Mutating a minibinder against a LuxR family transcriptional regulator

The target is a LuxR family transcriptional regulator.

Target sequence: MRVVIAEDQVLLRDGLVRLVEGAGHRVVAAVGDARQLVAAVNAGRPDLVLTDVRMPPDNTDDGARAALLLRQRVPGLAVVVLTQGVDAPTAARLADGRADAFGYLLKDRVLDTDTFVAQLEAVAAGGTVIDDAVGDGVRREDHRLDALTEREREVLGRLASGRSNPGIAADLVISRRTVDAHLRSIFAKLAFDVGEDDNQRVLAVLRWLAGASGPGP

Starting binder sequence: SREERIRDVVERLRKFIPDEEILEKIEAIARRDRRFFNGAAKLAGYLEKGDRGGPAYVQYVMIIMKAKSQ

Structure prediction before any mutation:
């Protein structure tokens, strides 16, 4: 496959290039900032982007924002994001309402190089790989999405796309009270055993993403 | 034992990483992080064989960066 790598640390960038090419793939560009990443994808037309979440010019999530833009603009582009710490809200935002051809991995996963390359290949083939810190709880209960009504699936899909409860109400032409009732039903059916309601929203989004190969019927 | 295997890996790495402060940090991290230990053990094997391929290079960079961040 044809790969673009975006990593601001020069030695790690070179190491990732050597790893990916040694596995029989082609690195068509390796860049150090988010602007260069977007330009390299437009020029190189890769099968997969491998990017760090954080890159220059600042302390923000410029790599993550570039990855989201590329997912929205380039259908079929696989994206793998490397992070120092798993953040479920960020993973949900970057997935942008679909799970296919998406990876969100701890940077330390690179230490297991054979597994890491296999994960890149799986994502390039349309798979979903999300790091264990969040993904384990989601994967255990994949069958519970079948318990959702059609309307509940519509509500969850909008939630997964980052819509607020008022935004969901407007999109679906229902009352705010009806959205809240659907969310309570969704959370009860998904049976989250976490200590916080905010975590329930995030885990519901990740379960939707892991349980479907994109927007489902 | 796991402790003996960790010490063995650190001793093997000493030939290629002549920095005792880094080696001490590698040992400490390996005690608490199984993935890191496995990576360090693979790196030692690669370096002893003279293998400088992509996996060896990446593991070297990741091991050193993590030790220095401690």
């Amino acid at each position: 496959m044809r790969v673009v790598i975006a990593e601001d640390q020069v030695l790690l960038r070179d190491g990732l290039v050597r790893l990916v090419e040694g596995a029989g793939h082609r690195v068509v560009a390796a860049v150090g900032d988010a602007r260069q990443l977007v330009a390299a994808v437009n020029a190189g037309r890769p099968d997969l982007v491998l990017t760090d979440v954080r890159m220059p010019p600042d302390n923000t999530d410029d790599g993550a924002r570039a990855a989201l833009l590329l997912r929205q603009r380039v259908p079929g582009l696989a994206v793998v994001v490397l992070t120092q710490g798993v953040d479920a809200p960020t993973a949900a935002r970057l997935a942008d309402g679909r799970a296919d051809a998406f990876g969100y991995l701890l940077k330390d996963r690179v230490l297991d190089t054979d597994t890491f390359v296999a994960q890149l290949e799986a994502v390039a083939a349309g798979g979903t790989v999300i790091d264990d810190a969040v993904g384990d709880g989601v994967r255990r209960e994949d069958h519970r999405l079948d318990a959702l009504t059609e309307r509940e699936r519509e509500v969850l899909g909008r939630l997964a796309s980052g819509r607020s409860n008022p935004g969901i109400a407007a999109d679906l032409v229902i009352s705010r009270r009806t959205v809240d009732a659907h969310l309570r039903s969704i959370f009860a059916k998904l049976a989250f055993d976490v200590g916080e309601d905010d975590n329930q929203r995030v885990l519901a989004v990740l379960r939707w993403l892991a349980g479907a190969s994109g927007p489902g019927p | 034992s796991r402790e003996e295997r960790i010490r063995d890996v650190v001793e093997r790495l000493r030939k290629f990483i002549p920095d005792e402060e880094i080696l001490e940090k590698i040992e400490a991290i390996a005690r608490r992080d199984r993935r890191f230990f496995n990576g360090a053990a693979k790196l030692a094997g690669y370096l002893e064989k003279g293998d400088r391929g992509g996996p060896a290079y990446v593991q070297y960079v990741m091991i050193i960066m993590k030790a220095k961040s401690q």

Every structure and outcome here reflects a computed view of the interface, not a laboratory measurement.

Trial 1 makes Y57K in the starting binder, which serves as the template, the best design so far. I'd call Y57K a predicted loser for binding. Y57, on binder helix 4, hydrogen-bonds to target D14 and lies against D14, G15 and R18, whereas the variant has no reliable placement. Lysine could pair with D14, but it lacks the broad ring and may be repelled by R18.

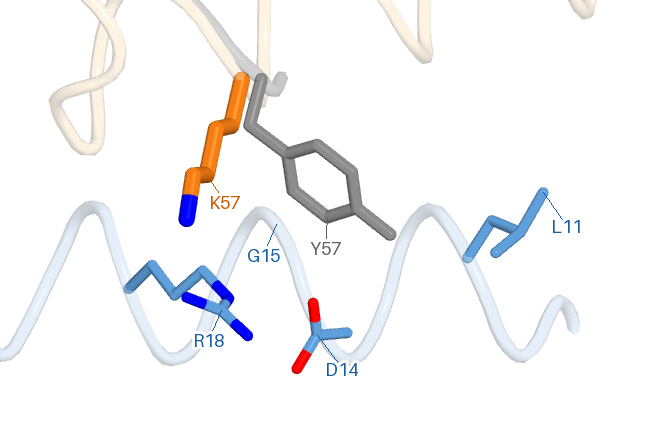
Y57K near target L11, D14, G15 and R18, with the old side chain gray, the new one orange and target residues blue. Dashes in these pictures mark polar contacts in a single prediction; the text follows the consensus of the predictions, so the two can differ.

In trial 2, with R35M+P55R+Q59E in place, the binder is expected to bind worse. In the template, R35 on helix 3 touches target R109, P55 rests on target L19 and T113, and Q59 hydrogen-bonds to the backbone of target L111. The variant's contacts are uncertain. New charges beside those leucines may be costly, but no mutation is tested alone.

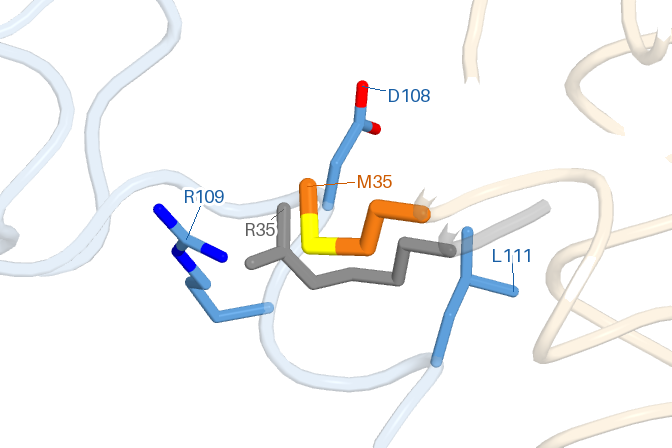
R35M beside target D108, R109 and L111.

Trial 3, G54W+Y57V+Q59R, seems to hurt predicted binding. Binder G54 only grazes target G15, R18 and L19, where tryptophan may not fit. Valine cannot supply Y57's hydrogen bond, and arginine may disturb Q59's. Without a dependable pose, any of these could be responsible.

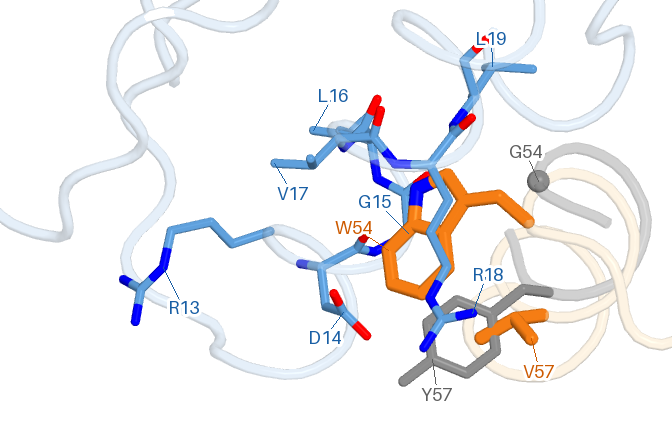
G54W+Y57V laid onto the template's pose, along target residues R13 to L19.

Trial 4 brings R35Y+K42Y+M65N, which I'd call a loss for modelled binding. Besides replacing binder R35, it changes K42, which brushes target D112, and M65, which leans on target Q9. The shorter asparagine may forfeit that packing, though the new arrangement is too uncertain to tell.

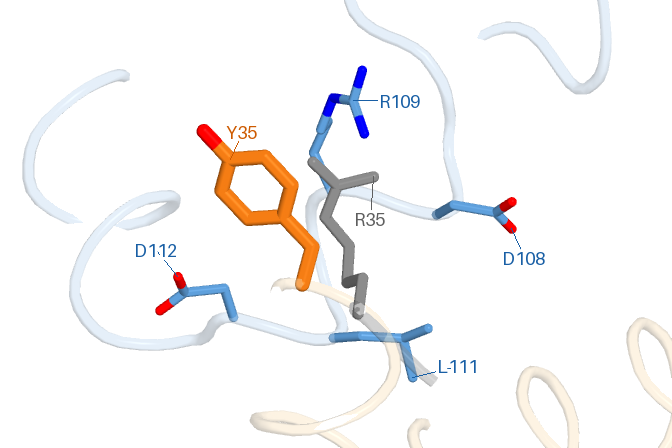
R35Y beside target D108, R109, L111 and D112.

With V58F in trial 5, the binder is predicted to hold the target less well. V58, on binder helix 4, sits against target G15 and L19, and the variant finds no convincing fit. Phenylalanine is also hydrophobic, so the likely difficulty is the size and shape of its rigid ring.

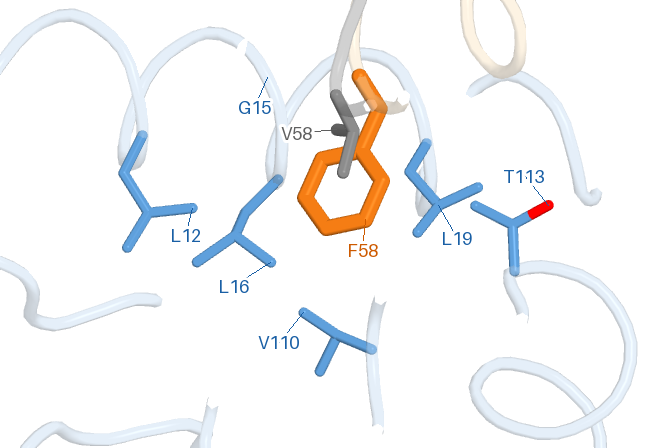
V58F among target L12, G15, L16, L19, V110 and T113.

Trial 6, R35S+V58Q+Q59H, appears to weaken computed binding. Serine shortens the side chain facing target R109, glutamine brings a polar amide toward target G15 and L19, and histidine alters the partner of the target's L111 backbone. The new contacts are unresolved, but burying an unpaired amide is one plausible cost.

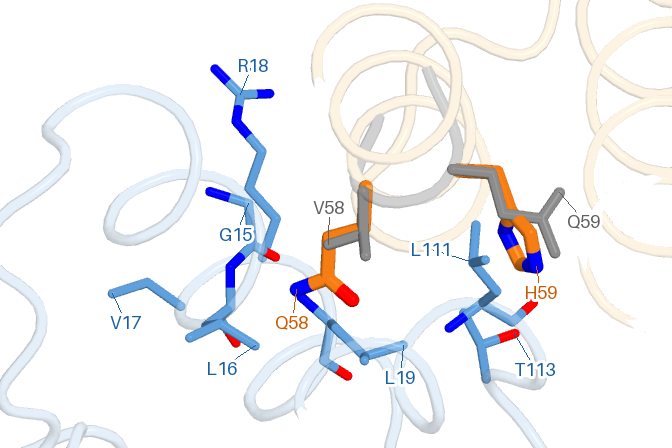
V58Q+Q59H laid onto the template's pose, near target G15, L19, L111 and T113.

Trial 7 tests G39P+K42Y+K66R, and I'd count it a predicted setback. Binder G39 and K42 lightly touch target L111 and D112 respectively, while binder K66 forms a salt bridge with target D108. Arginine preserves the charge, but proline may distort binder helix 3. No trustworthy pose emerges to confirm this.

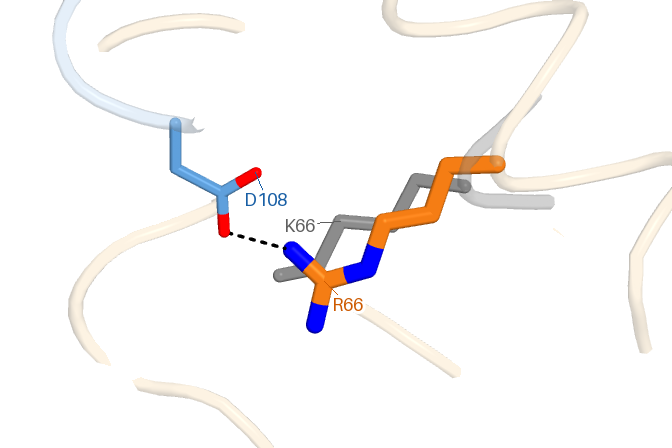
K66R beside target D108.

In trial 8, with R35L alone, the binder is predicted to bind far better. Binder R35 holds a positive charge close to that of target R109, whereas leucine packs against both D108 and R109 with no charge. The gain probably comes from relieving repulsion while keeping contact. Earlier replacements here also remove the charge, but their companion mutations may mask any benefit. The R35L design becomes the template.

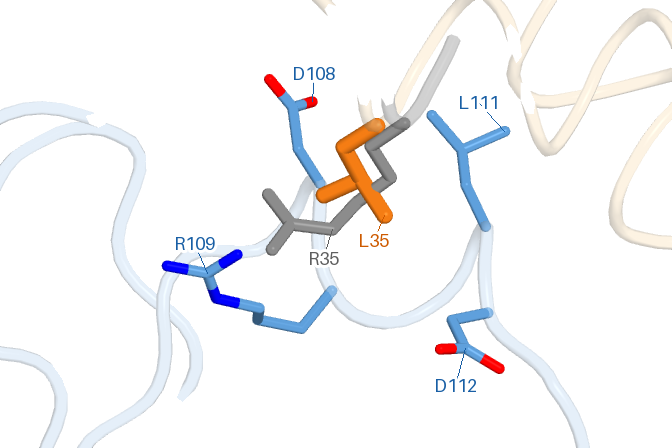
R35L beside target D108, R109, L111 and D112.

Trial 9, L35Y+F36L+M62I, seems to hurt predicted binding badly. Template M62 now reaches target L12, K107, V110 and L111, while F36 just skims L111. The variant cannot be placed reliably. Branched isoleucine may lack methionine's flexible reach, although giving up L35 could matter as much.

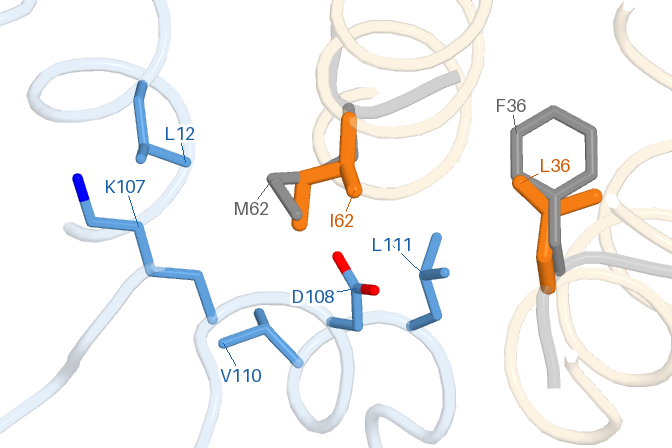
M62I+F36L near target L12, K107, D108, V110 and L111.

Trial 10 makes R2L, which I'd call a loser for predicted binding. This position lies on binder helix 1, and neither arginine nor leucine keeps a lasting contact with the target. The contacts do not explain the result.

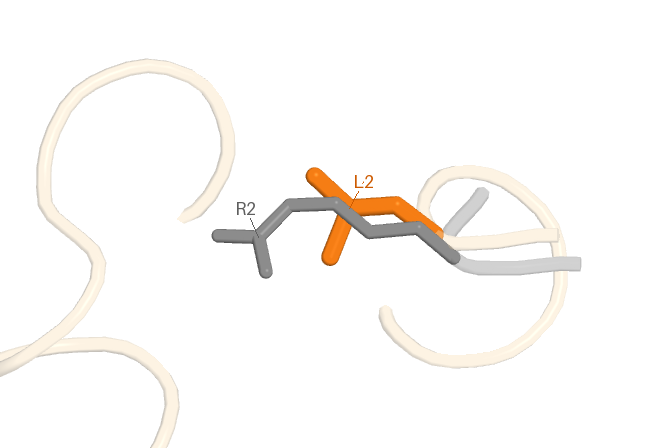
R2L, with no target residue close enough to be drawn.

With D33V+K42R+V61W in trial 11, expected binding is much weaker. D33, in a binder loop, lies near the like-charged target D108, so neutralizing it looks reasonable. However, template K42 now makes a salt bridge with target D112, and V61 fits against target L11 and L12. Tryptophan may crowd those leucines, but the variant's pose is uncertain and the effects cannot be separated.

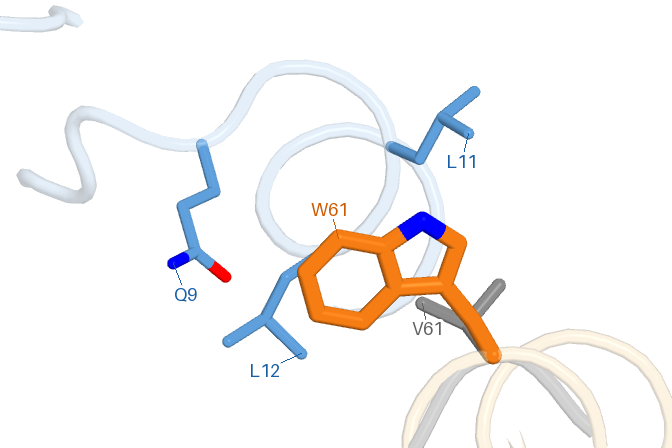
V61W near target Q9, L11 and L12.

Trial 12, Y57G, appears to damage modelled binding severely. Glycine removes the side chain that bonds to target D14 and covers G15 and R18, and no settled pose remains. It may also loosen binder helix 4. Together with Y57K, this suggests that the tyrosine anchors the interface.

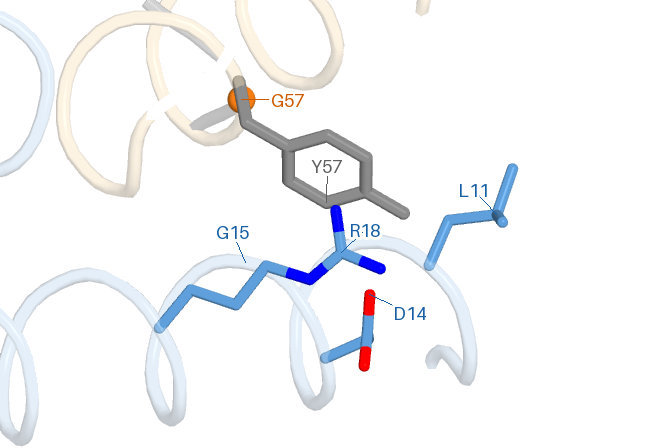
Y57G near target L11, D14, G15 and R18.

Trial 13 combines L35M+G54K+M62E, and I'd call it a heavy predicted loss. Glutamate puts a charge where binder M62 meets target L12, V110 and L111, lysine adds one near target R18, and the favorable L35 is replaced. Charge burial and repulsion are both plausible causes, though the new contacts are unknown.

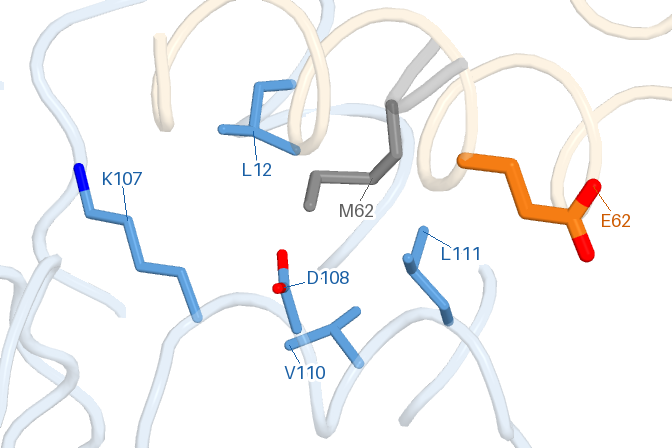
M62E among target L12, K107, D108, V110 and L111.

In trial 14, with F36I+P55I+K66R in place, the binder is computed to bind far worse. The mutations affect a light touch on target L111, proline's packing against target L19 and T113, and the salt bridge to target D108. Proline may help shape the early part of binder helix 4, but with no clear pose the cause stays open.

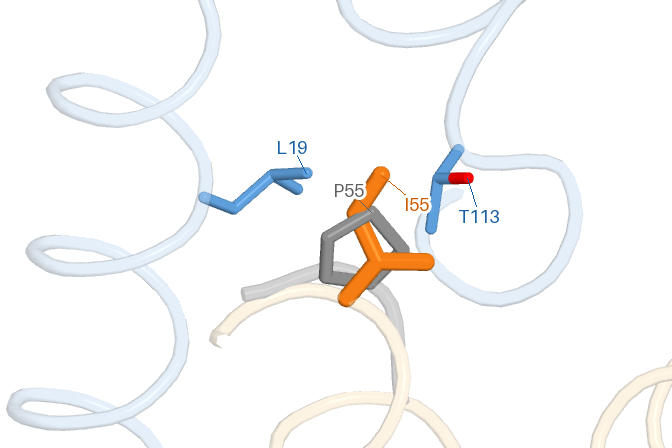
P55I beside target L19 and T113.

Trial 15, Q59Y, seems to reduce predicted binding sharply. Binder Q59 bonds to the backbone of target L111 and rests on T113, while the variant has no well-defined placement. The ring may be too bulky to replace that bond with useful packing.

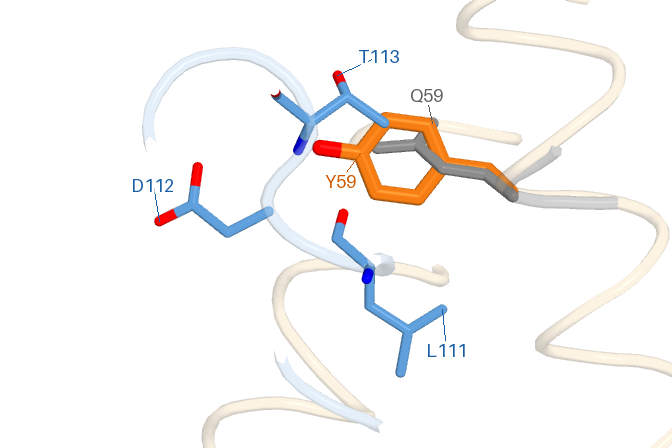
Q59Y laid onto the template's pose, near target L111, D112 and T113.

Trial 16 introduces R2L+V58I+Q59L, which I'd call a winner for predicted binding by a wide margin. Template V58 touches target G15 and V110, and I58 extends this to L12, L16 and L19. Binder L59 exchanges the backbone hydrogen bond for packing against target L111, while still touching T113. Some contacts are lost: binder V61 with target L12, binder M62 with target K107, and binder I63 with target L111.

Binder L2 still makes no steady contact and is unfavorable alone, so the gain probably comes from a closer hydrophobic fit at 58, 59 or both, though neither mutation is isolated. All three are carried forward.

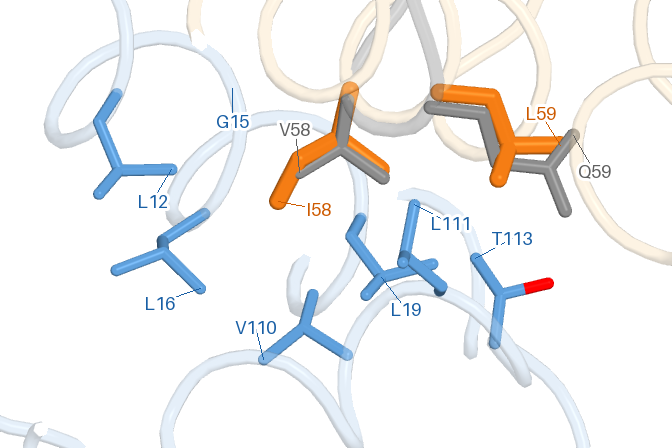
V58I+Q59L among target L12, G15, L16, L19, V110, L111 and T113.

The best design overall carries R2L+R35L+V58I+Q59L. It has a confidently modelled interface and is predicted to bind far better than the starting binder.

Final binder sequence: SLEERIRDVVERLRKFIPDEEILEKIEAIARRDRLFFNGAAKLAGYLEKGDRGGPAYILYVMIIMKAKSQ

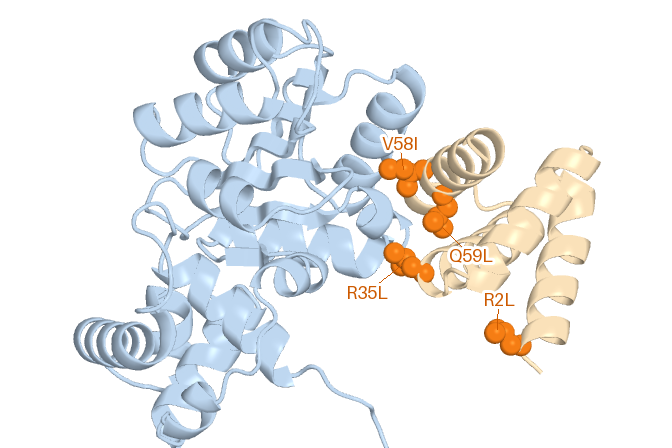
The whole final complex, with the target pale blue, the binder pale orange and side chains that differ from the start as orange spheres.

The predictions favor a binder whose helix 4 lays medium-sized nonpolar side chains over target L12, L16, L19, V110 and L111: isoleucine at 58, leucine at 59 and methionine at 62, flanked by P55 and V61. They also favor tyrosine at binder position 57, bonded to target D14, and an uncharged leucine at binder position 35, facing target R109. Binder K66 keeps its salt bridge to target D108, although it, like P55, V61 and M62, is only ever changed alongside other residues.

On the binder, the predictions argue against a positive charge at 35, the loss of Y57, and aromatic rings at 58 or 59. Less directly, they discourage charged or oversized side chains elsewhere along the target's hydrophobic surface.